# Editing a nanobody against a Brassica napus lipid-transfer protein

The target is non-specific lipid-transfer protein 2 from Brassica napus.

Target sequence: ALSCGTVSGYVAPCIGYLTQNGPLPRGCCTGVTNLNNMARTTPDRQQACRCLVGAANSFPTLNAARAAGLPKACGVNIPYKISKSTNCNSVR

Starting nanobody, numbered sequentially along the chain: EVQLVESGGGLVQPGGSLRLSCAASGFTSSINSMAWYRQAPGKGRELVAGIFPGGLIYYADSVKGRFTISRDNAKNTLYLQMNSLRPEDTAVYYCAAVSRSPLTPEGKAHWGQGTLVTVSS

Predicted complex (target, then binder):
Amino acid sequence: ALSCGTVSGYVAPCIGYLTQNGPLPRGCCTGVTNLNNMARTTPDRQQACRCLVGAANSFPTLNAARAAGLPKACGVNIPYKISKSTNCNSVR
Amino acid sequence: EVQLVESGGGLVQPGGSLRLSCAASGFTSSINSMAWYRQAPGKGRELVAGIFPGGLIYYADSVKGRFTISRDNAKNTLYLQMNSLRPEDTAVYYCAAVSRSPLTPEGKAHWGQGTLVTVSS
């Protein structure tokens, strides 16, 4: 099963971009791509979503626009918005 | 009610070391994450290091290899060991924690008052 430890590890390089005014690192987009490739089933995609929402909620300085736009910025088709409030049960 | 109290700041010479502590008290819900931020004069608050769900430990590139974050969960105390300090590390260092409860499922951020670290010769 997909763990939130694994999910967090893939997106850890994104933290500076998402919480500060830093640039978008290549390692961040590599991580987003790898996460998307690992989440192959609906339950996996729902679990990844829950892990990302939990991670987003751990950062009081999260840039909401950057978080929501991260999949597009990395060229990755993720069928939900990364935010503190995304409904992960609706992810297919 | 909820309090985060930082200590350990002070004046040190370049190359020196300091250890910051943040004692958390008054939490009735679980602490989801704890982190150190810093704010230099005239600048915004910057995430320095944090301990986040899933065992994730983050360090800003500017401090990686020099600072070590740790947490004593039994005492709800967060530490930052700062080695090889440089003048650009001069800032007020803030402890932050995010807690969650059924009443605050999105989490609630808590901040300490800050402790001043000055690095100069």
């Amino acid at each position: 099963a997909l763990s939130c430890g694994t999910v967090s590890g893939y997106v850890a390089p994104c933290i500076g971009y998402l919480t500060q005014n830093g640039p978008l690192p290549r390692g961040c987009c590599t991580g987003v791509t790898n996460l998307n490739n690992m989440a192959r089933t609906t339950p996996d995609r729902q679990q990844a979503c829950r892990c990302l929402v939990g991670a987003a909620n751990s950062f009081p300085t999260l840039n909401a626009a950057r978080a929501a736009g991260l999949p597009k910025a990395c060229g990755v088709n993720i069928p939900y918005k990364i935010s503190k409030s995304t409904n992960c049960n609706s992810v297919r | 009610e909820v309090q985060l109290v930082e200590s350990g700041g002070g004046l040190v010479q370049p190359g020196g070391s300091l250890r910051l502590s943040c004692a958390a008290s008054g939490f009735t819900s679980s602490i989801n994450s704890m982190a150190w931020y810093r704010q230099a004069p005239g600048k915004g608050r910057e995430l320095v290091a944090g301990i986040f769900p899933g065992g994730l430990i983050y360090y800003a590139d500017s401090v990686k290899g020099r600072f070590t974050i740790s947490r004593d969960n039994a005492k709800n105390t967060l530490y930052l060991q700062m080695n090889s300090l440089r003048p650009e590390d001069t800032a007020v260092y803030y402890c932050a924690a995010v807690s969650r409860s059924p009443l605050t499922p999105e989490g609630k951020a808590h901040w300490g008052q800050g402790t001043l670290v000055t690095v100069s010769s």

Nothing here is measured in a laboratory: all structures are predicted, and each effect is judged from the computed interface.

## Trial 1: L56T, Y58L, V98F

With L56T, Y58L and V98F, predicted binding is far weaker than for the starting design, our initial reference. In the reference, binder Leu56 meets target Ala12, binder Tyr58 meets target Ile15, and binder Val98 lies against target Ser58 and Pro60. The variant cannot be placed reliably. Shrinking two CDR2 side chains or enlarging one in CDR3 could each spoil the fit.

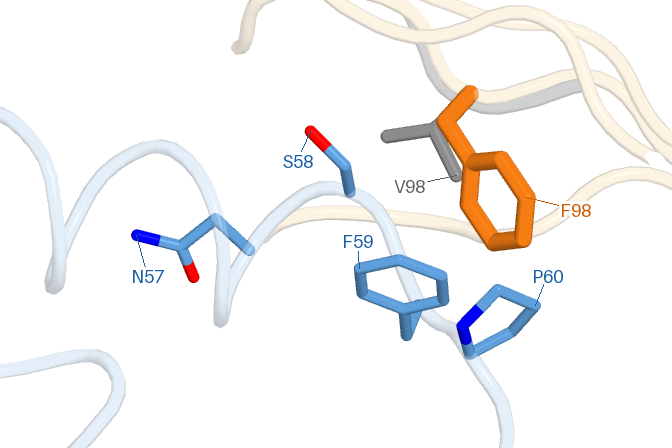
V98F laid onto the reference pose near target Asn57, Ser58, Phe59 and Pro60, with the old side chain gray, the new one orange and target residues blue. These views use one predicted model apiece and draw its polar contacts as dashes; some don't hold up in repeat predictions, and the text doesn't count them.

## Trial 2: L56V

L56V leaves predicted binding about the same. The shorter, still hydrophobic valine keeps target Ala12 and adds Ser8, while binder Trp111 loses target Thr61. Gain and loss may cancel, and the edit is not kept.

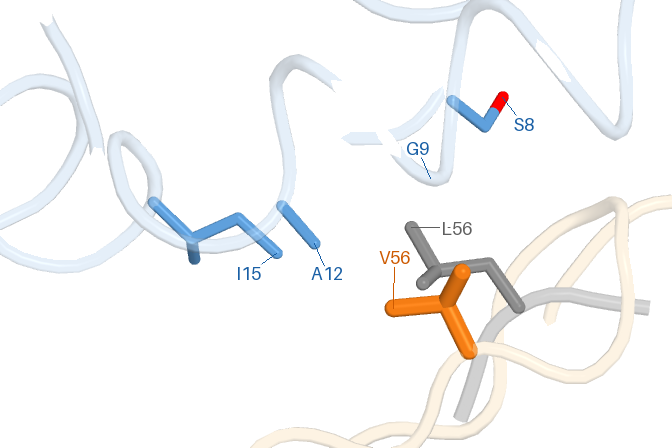
L56V beside target Ser8, Gly9, Ala12 and Ile15.

## Trial 3: P53Q, V98Q, R100M

The modelled interface deteriorates with P53Q, V98Q and R100M, so the reference stands. Beforehand, binder Pro53 and Val98 both touch target Ser58, while binder Arg100 rests on target Asn57 and hydrogen-bonds to the backbone of target Gly54. Methionine's side chain cannot donate that bond, and the glutamines replace compact nonpolar groups. Without a dependable pose, these remain possible causes only.

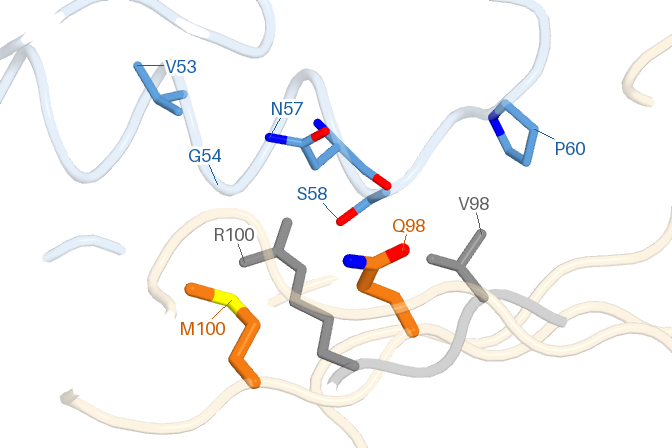
V98Q and R100M with target Val53, Gly54, Asn57, Ser58 and Pro60.

## Trial 4: G107Y

G107Y makes predicted binding stronger and gives a new reference. Glycine at this CDR3 position has no stable contact with the target, whereas tyrosine lies against target Asn57. Its broad ring probably extends the contact surface onto a helix that glycine cannot reach.

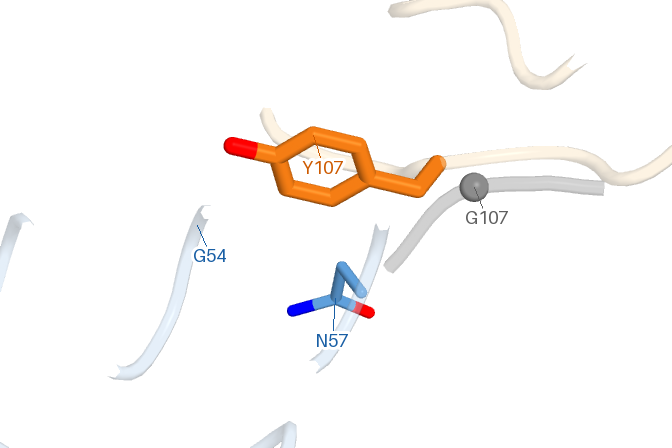
G107Y beside target Gly54 and Asn57.

## Trial 5: N32T, L56R, V98W

Combining N32T, L56R and V98W makes the modelled interface deteriorate sharply, and none is kept. The edits alter binder Asn32, which hydrogen-bonds to target Ser58, put a charge where leucine meets target Ala12, and add a large ring near target Pro60. No trustworthy pose emerges, and this trial cannot separate their effects.

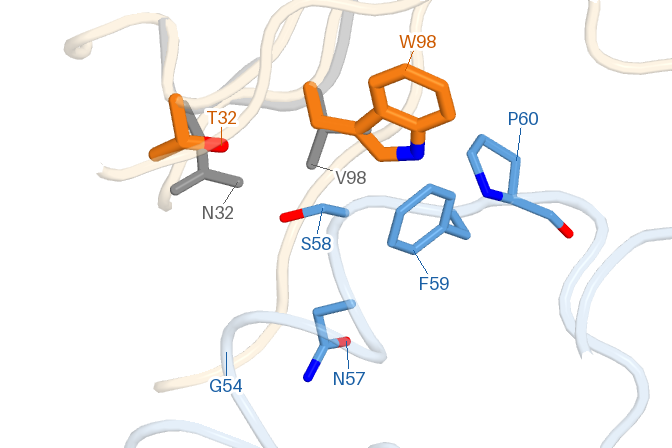
V98W and N32T laid onto the reference pose, with target Gly54, Asn57, Ser58, Phe59 and Pro60.

## Trial 6: Y58N

Predicted binding is weaker with Y58N, so tyrosine stays. Both side chains touch target Ile15, but a small polar amide is probably a poorer partner for this hydrophobic helix residue than an aromatic ring. A contact can persist while its quality falls.

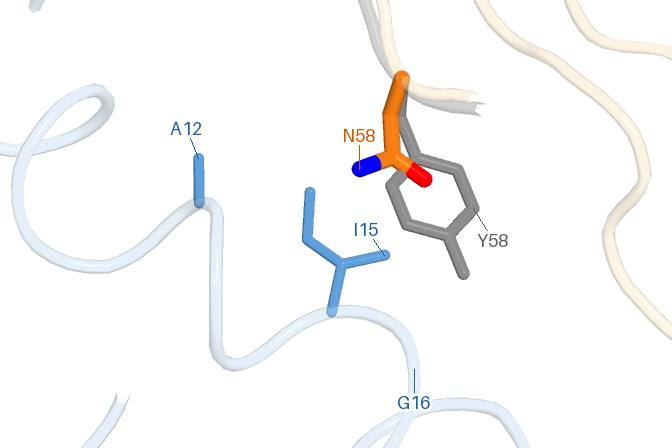
Y58N beside target Ala12, Ile15 and Gly16.

## Trial 7: A109D

After A109D, the modelled interface is essentially unchanged, and the reference keeps alanine. Aspartate touches target Pro60 just as alanine does. Its charge may be tolerated because this CDR3 position stays partly exposed to water.

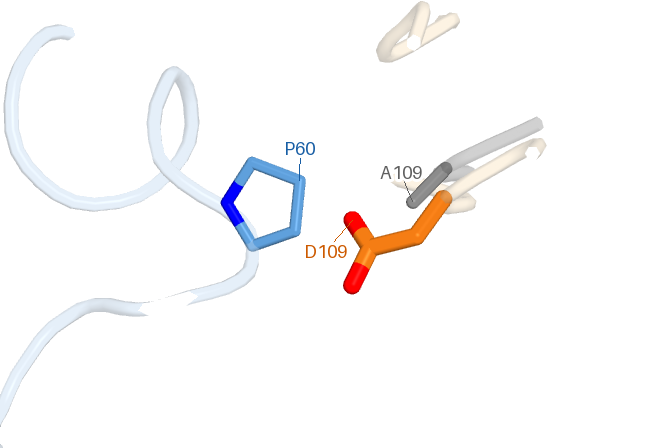
A109D beside target Pro60.

## Trial 8: F52Y, P53A, Y58V

Together, F52Y, P53A and Y58V weaken predicted binding and are set aside. Binder Tyr52 retains target Ser58 and Phe59, and binder Val58 retains target Ile15, but alanine loses proline's faint contacts with target Ser8 and Ser58. In the framework, Tyr37 gains a hydrogen bond to target Thr61 while Leu47 loses target Phe59. Removing the ring at binder position 58 may contribute, as trial 6 suggests, though it is not isolated here.

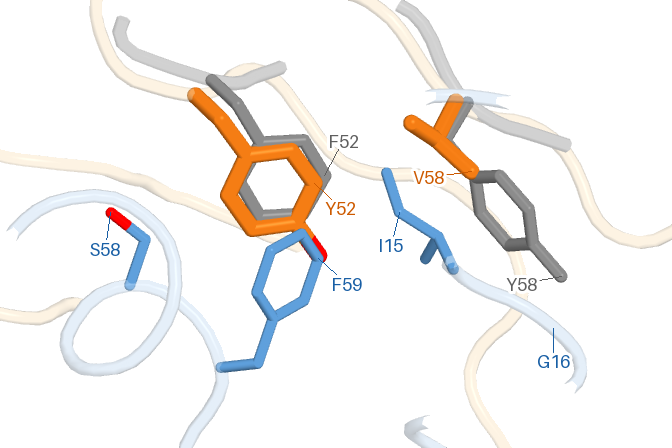
F52Y and Y58V with target Ile15, Gly16, Ser58 and Phe59.

## Trial 9: L56V

L56V, now made on the reference carrying Tyr107, has no appreciable effect on predicted binding. Valine trades target Ala12 for Ser8, and binder Tyr58 picks up target Gly16. Contacts seem to shift along the helix without net benefit, so leucine stays.

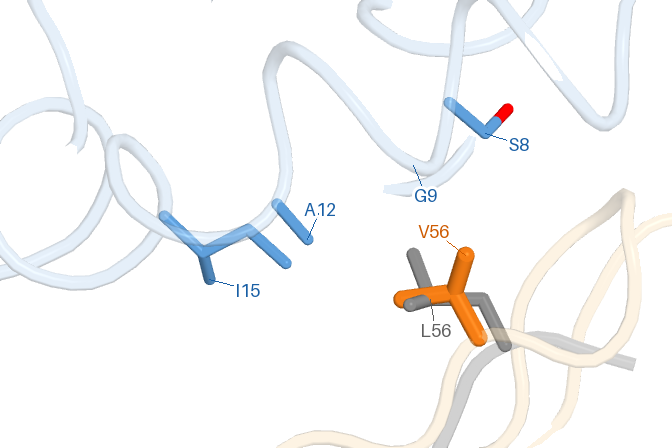
L56V with target Ser8, Gly9, Ala12 and Ile15.

## Trial 10: S33F

With S33F, the modelled interface deteriorates greatly, and the edit is dropped. Binder Ser33 in CDR1 only grazes target Ser58, yet the phenylalanine variant has no reliable placement. The ring probably lacks room: a light contact need not mean there is space to fill.

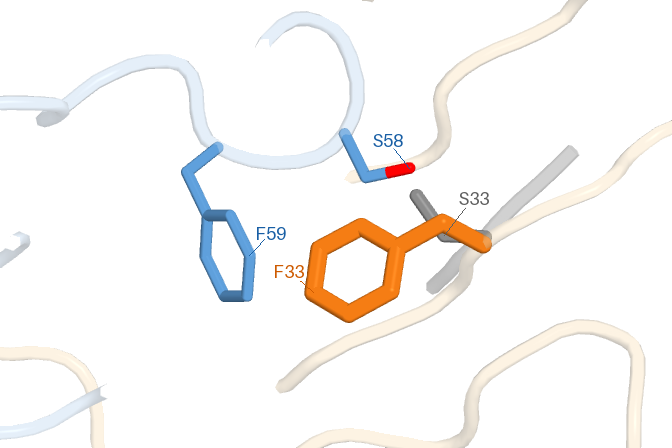
S33F beside target Ser58 and Phe59.

## Trial 11: N32V

Predicted binding holds steady with N32V, and the reference is unchanged. Valine replaces a hydrogen bond to target Ser58 with packing against the same residue. Binder Pro53 also settles against that serine, and binder Tyr37 gains a hydrogen bond to target Thr61. The asparagine's bond therefore appears replaceable.

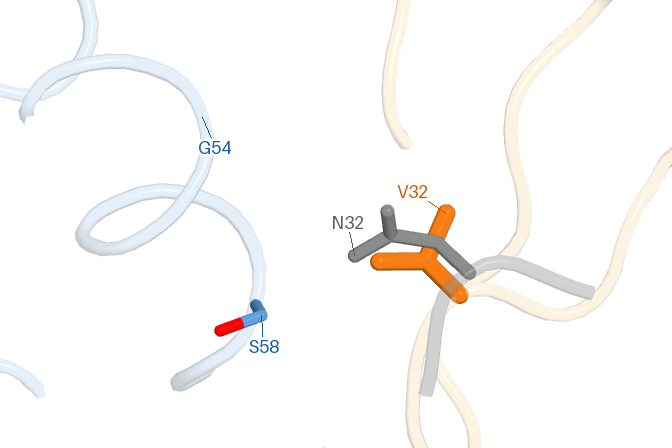
N32V beside target Gly54 and Ser58.

## Trial 12: Y58M

Y58M makes predicted binding far weaker and is discarded. Methionine keeps target Ile15 and even adds Ala12, but the backbone hydrogen bond between binder Leu47 and target Gln20 disappears. Hydrophobicity alone seems insufficient here; tyrosine's rigid ring or its hydroxyl may help position the neighbouring interface.

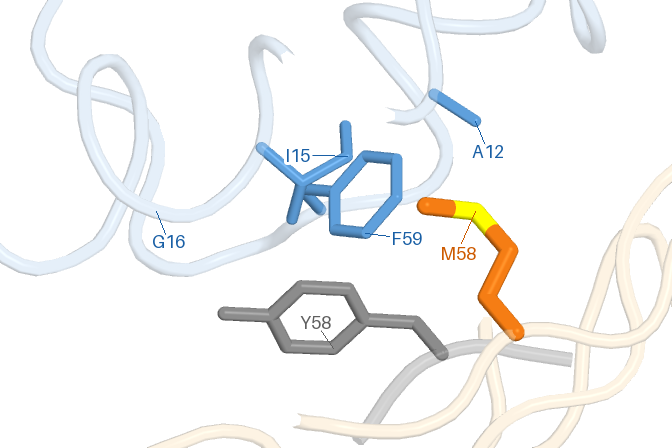
Y58M with target Ala12, Ile15, Gly16 and Phe59.

## Trial 13: V98W

V98W alone causes the modelled interface to deteriorate severely, so valine stays. Valine fits against target Ser58 and Pro60, where a helix gives way to a loop, whereas tryptophan yields no credible pose. It is probably too bulky, and this edit could by itself account for trial 5.

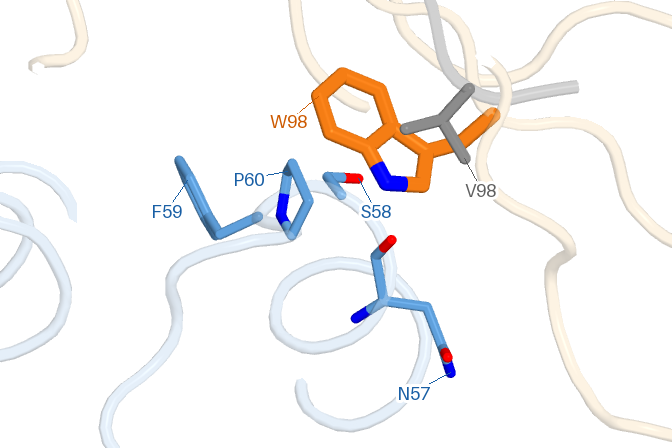
V98W with target Asn57, Ser58, Phe59 and Pro60.

## Trial 14: F52I, P53Y, V98G

Under F52I, P53Y and V98G, predicted binding is much weaker, and the reference stands. The edits remove the ring covering target Ser58 and Phe59, enlarge a lightly contacting proline, and delete a side chain that meets target Pro60. Any could matter, and the variant's placement is too uncertain to say which.

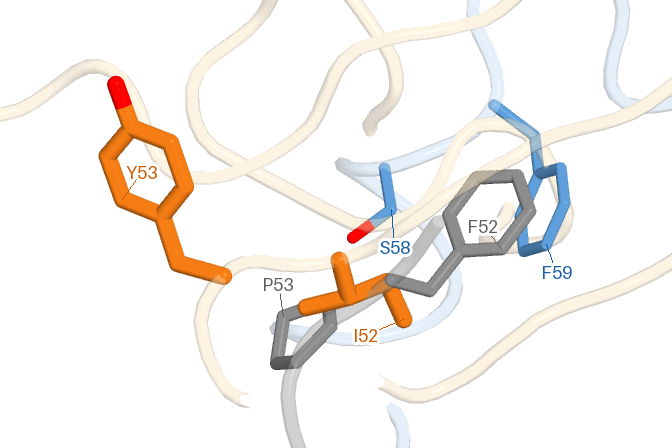
P53Y and F52I laid onto the reference pose, with target Ser58 and Phe59.

## Trial 15: N32H, Y58F, V98S

N32H, Y58F and V98S make the modelled interface deteriorate steeply and are not retained. Histidine brings a ring to the binder position that hydrogen-bonds to target Ser58, phenylalanine removes the hydroxyl from the ring meeting target Ile15, and serine puts a polar group where valine meets target Pro60. No reliable pose results, so the importance of the tyrosine hydroxyl remains unresolved.

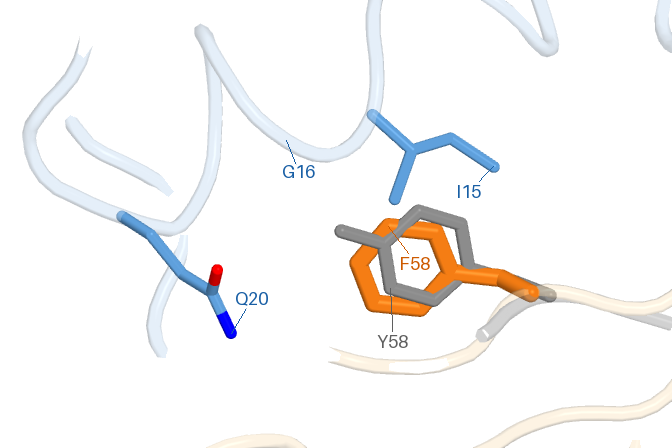
Y58F beside target Ile15, Gly16 and Gln20.

## Trial 16: Y107R

Y107R weakens predicted binding, and tyrosine is retained. Arginine still reaches target Asn57, but binder Val98 loses target Pro60. A flexible, charged chain may support the CDR3 arrangement less well than a flat ring.

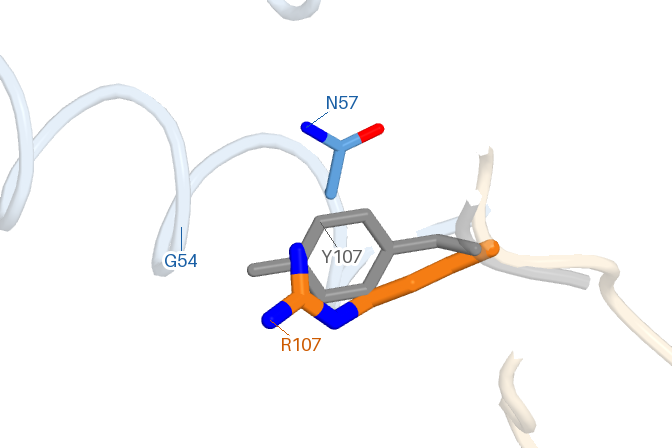
Y107R beside target Gly54 and Asn57.

## Trial 17: N32V, G54Y, K108Y

With N32V, G54Y and K108Y, the modelled interface improves, and all three enter the reference. Binder Gly54 only brushes target Gly5, whereas tyrosine covers target Cys4 and Gly5. Binder Val32 again swaps a hydrogen bond for packing on target Ser58, and binder position 108 has no lasting contact before or after.

Elsewhere, binder Ser33 gains packing against target Ser58, and binder Tyr37 gains target Pro60 and a hydrogen bond to the Thr61 backbone. Binder Leu47 and Ala109 lose target Phe59 and Pro60, respectively. G54Y is a plausible contributor, since a helix glycine leaves room for a ring, but no variant isolates it.

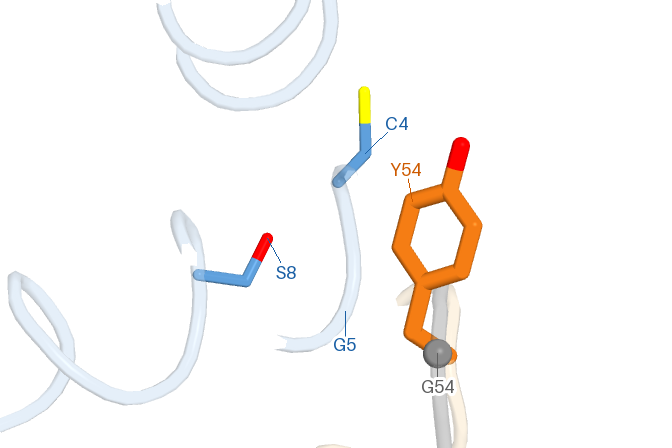
G54Y beside target Cys4, Gly5 and Ser8.

## Trial 18: L56V

On this reference, L56V strengthens predicted binding and is carried forward. Leucine touches target Ala12 and Ile15, while valine touches Ser8. Binder Phe52 now reaches target Ile15, and binder Tyr54 adds target Ser8. The smaller side chain may let these rings settle against the helix, which would explain why the same edit is neutral in designs lacking Tyr54.

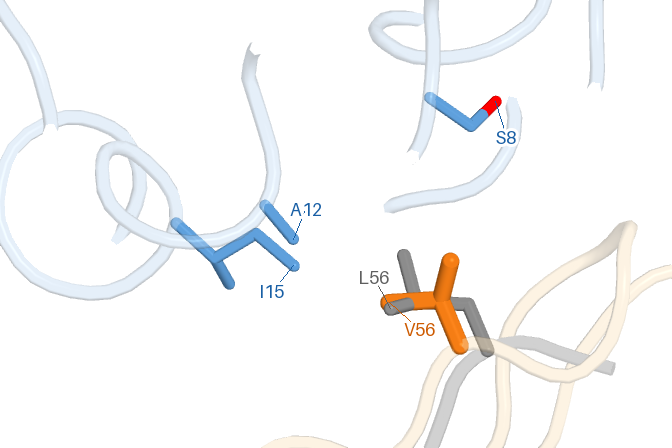
L56V beside target Ser8, Ala12 and Ile15.

## Trial 19: V32L, Y54M, Y107L

V32L, Y54M and Y107L leave predicted binding far weaker and are rejected. Binder Leu32 loses valine's contact with target Ser58. Binder Met54 keeps target Cys4, Gly5 and Ser8, and binder Leu107 keeps target Asn57. Meanwhile, binder Val56 loses target Ser8 and binder Ala109 regains target Pro60. Poor leucine fit at position 32 or the loss of either flat ring could be responsible.

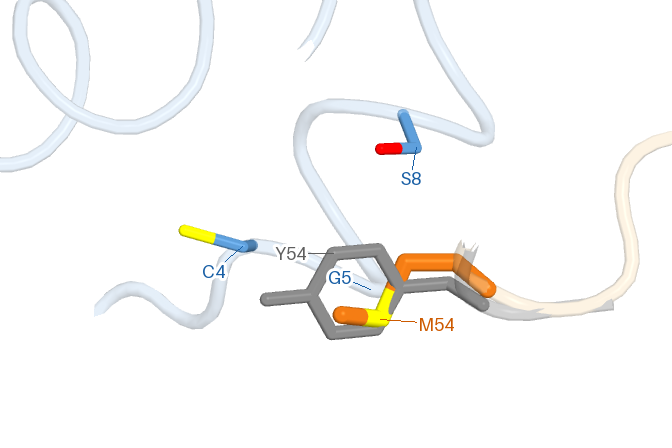
Y54M beside target Cys4, Gly5 and Ser8.

## What this target wants from a binder

The best design comes from trial 18 and carries N32V, G54Y, L56V, G107Y and K108Y. Its interface is confidently modelled, and its predicted binding is far stronger than the starting design's.

Final sequence: EVQLVESGGGLVQPGGSLRLSCAASGFTSSIVSMAWYRQAPGKGRELVAGIFPYGVIYYADSVKGRFTISRDNAKNTLYLQMNSLRPEDTAVYYCAAVSRSPLTPEYYAHWGQGTLVTVSS

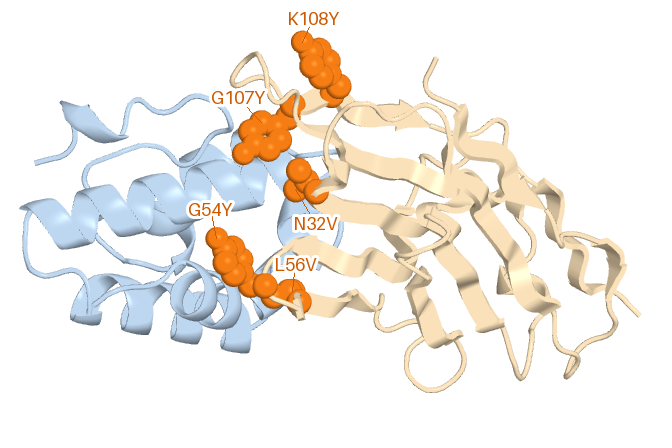
The final complex, with the target pale blue, the binder pale orange and side chains that differ from the start as orange spheres.

Around target Ser58, Phe59, Pro60 and Thr61, the predictions favor compact binder residues, Val32, Ser33 and Val98, alongside the rings of Phe52, Tyr37 and Trp111. Binder Ser33 and Tyr37 supply hydrogen bonds, although the framework's contribution is inferred from contacts alone. Beside target Asn57, binder position 107 does better with tyrosine than with glycine or arginine.

Along the target stretch from Cys4 to Gln20, the predictions favor binder Tyr58, which covers target Ile15 and Gly16 and hydrogen-bonds to Gln20, with binder Leu47 against target Thr19. They also favor the combination that places binder Tyr54 over target Cys4, Gly5 and Ser8, with a short Val56 nearby.

The clearest changes to avoid, by these predictions, are large rings at binder positions 33 and 98, asparagine or methionine at 58, and arginine at 107.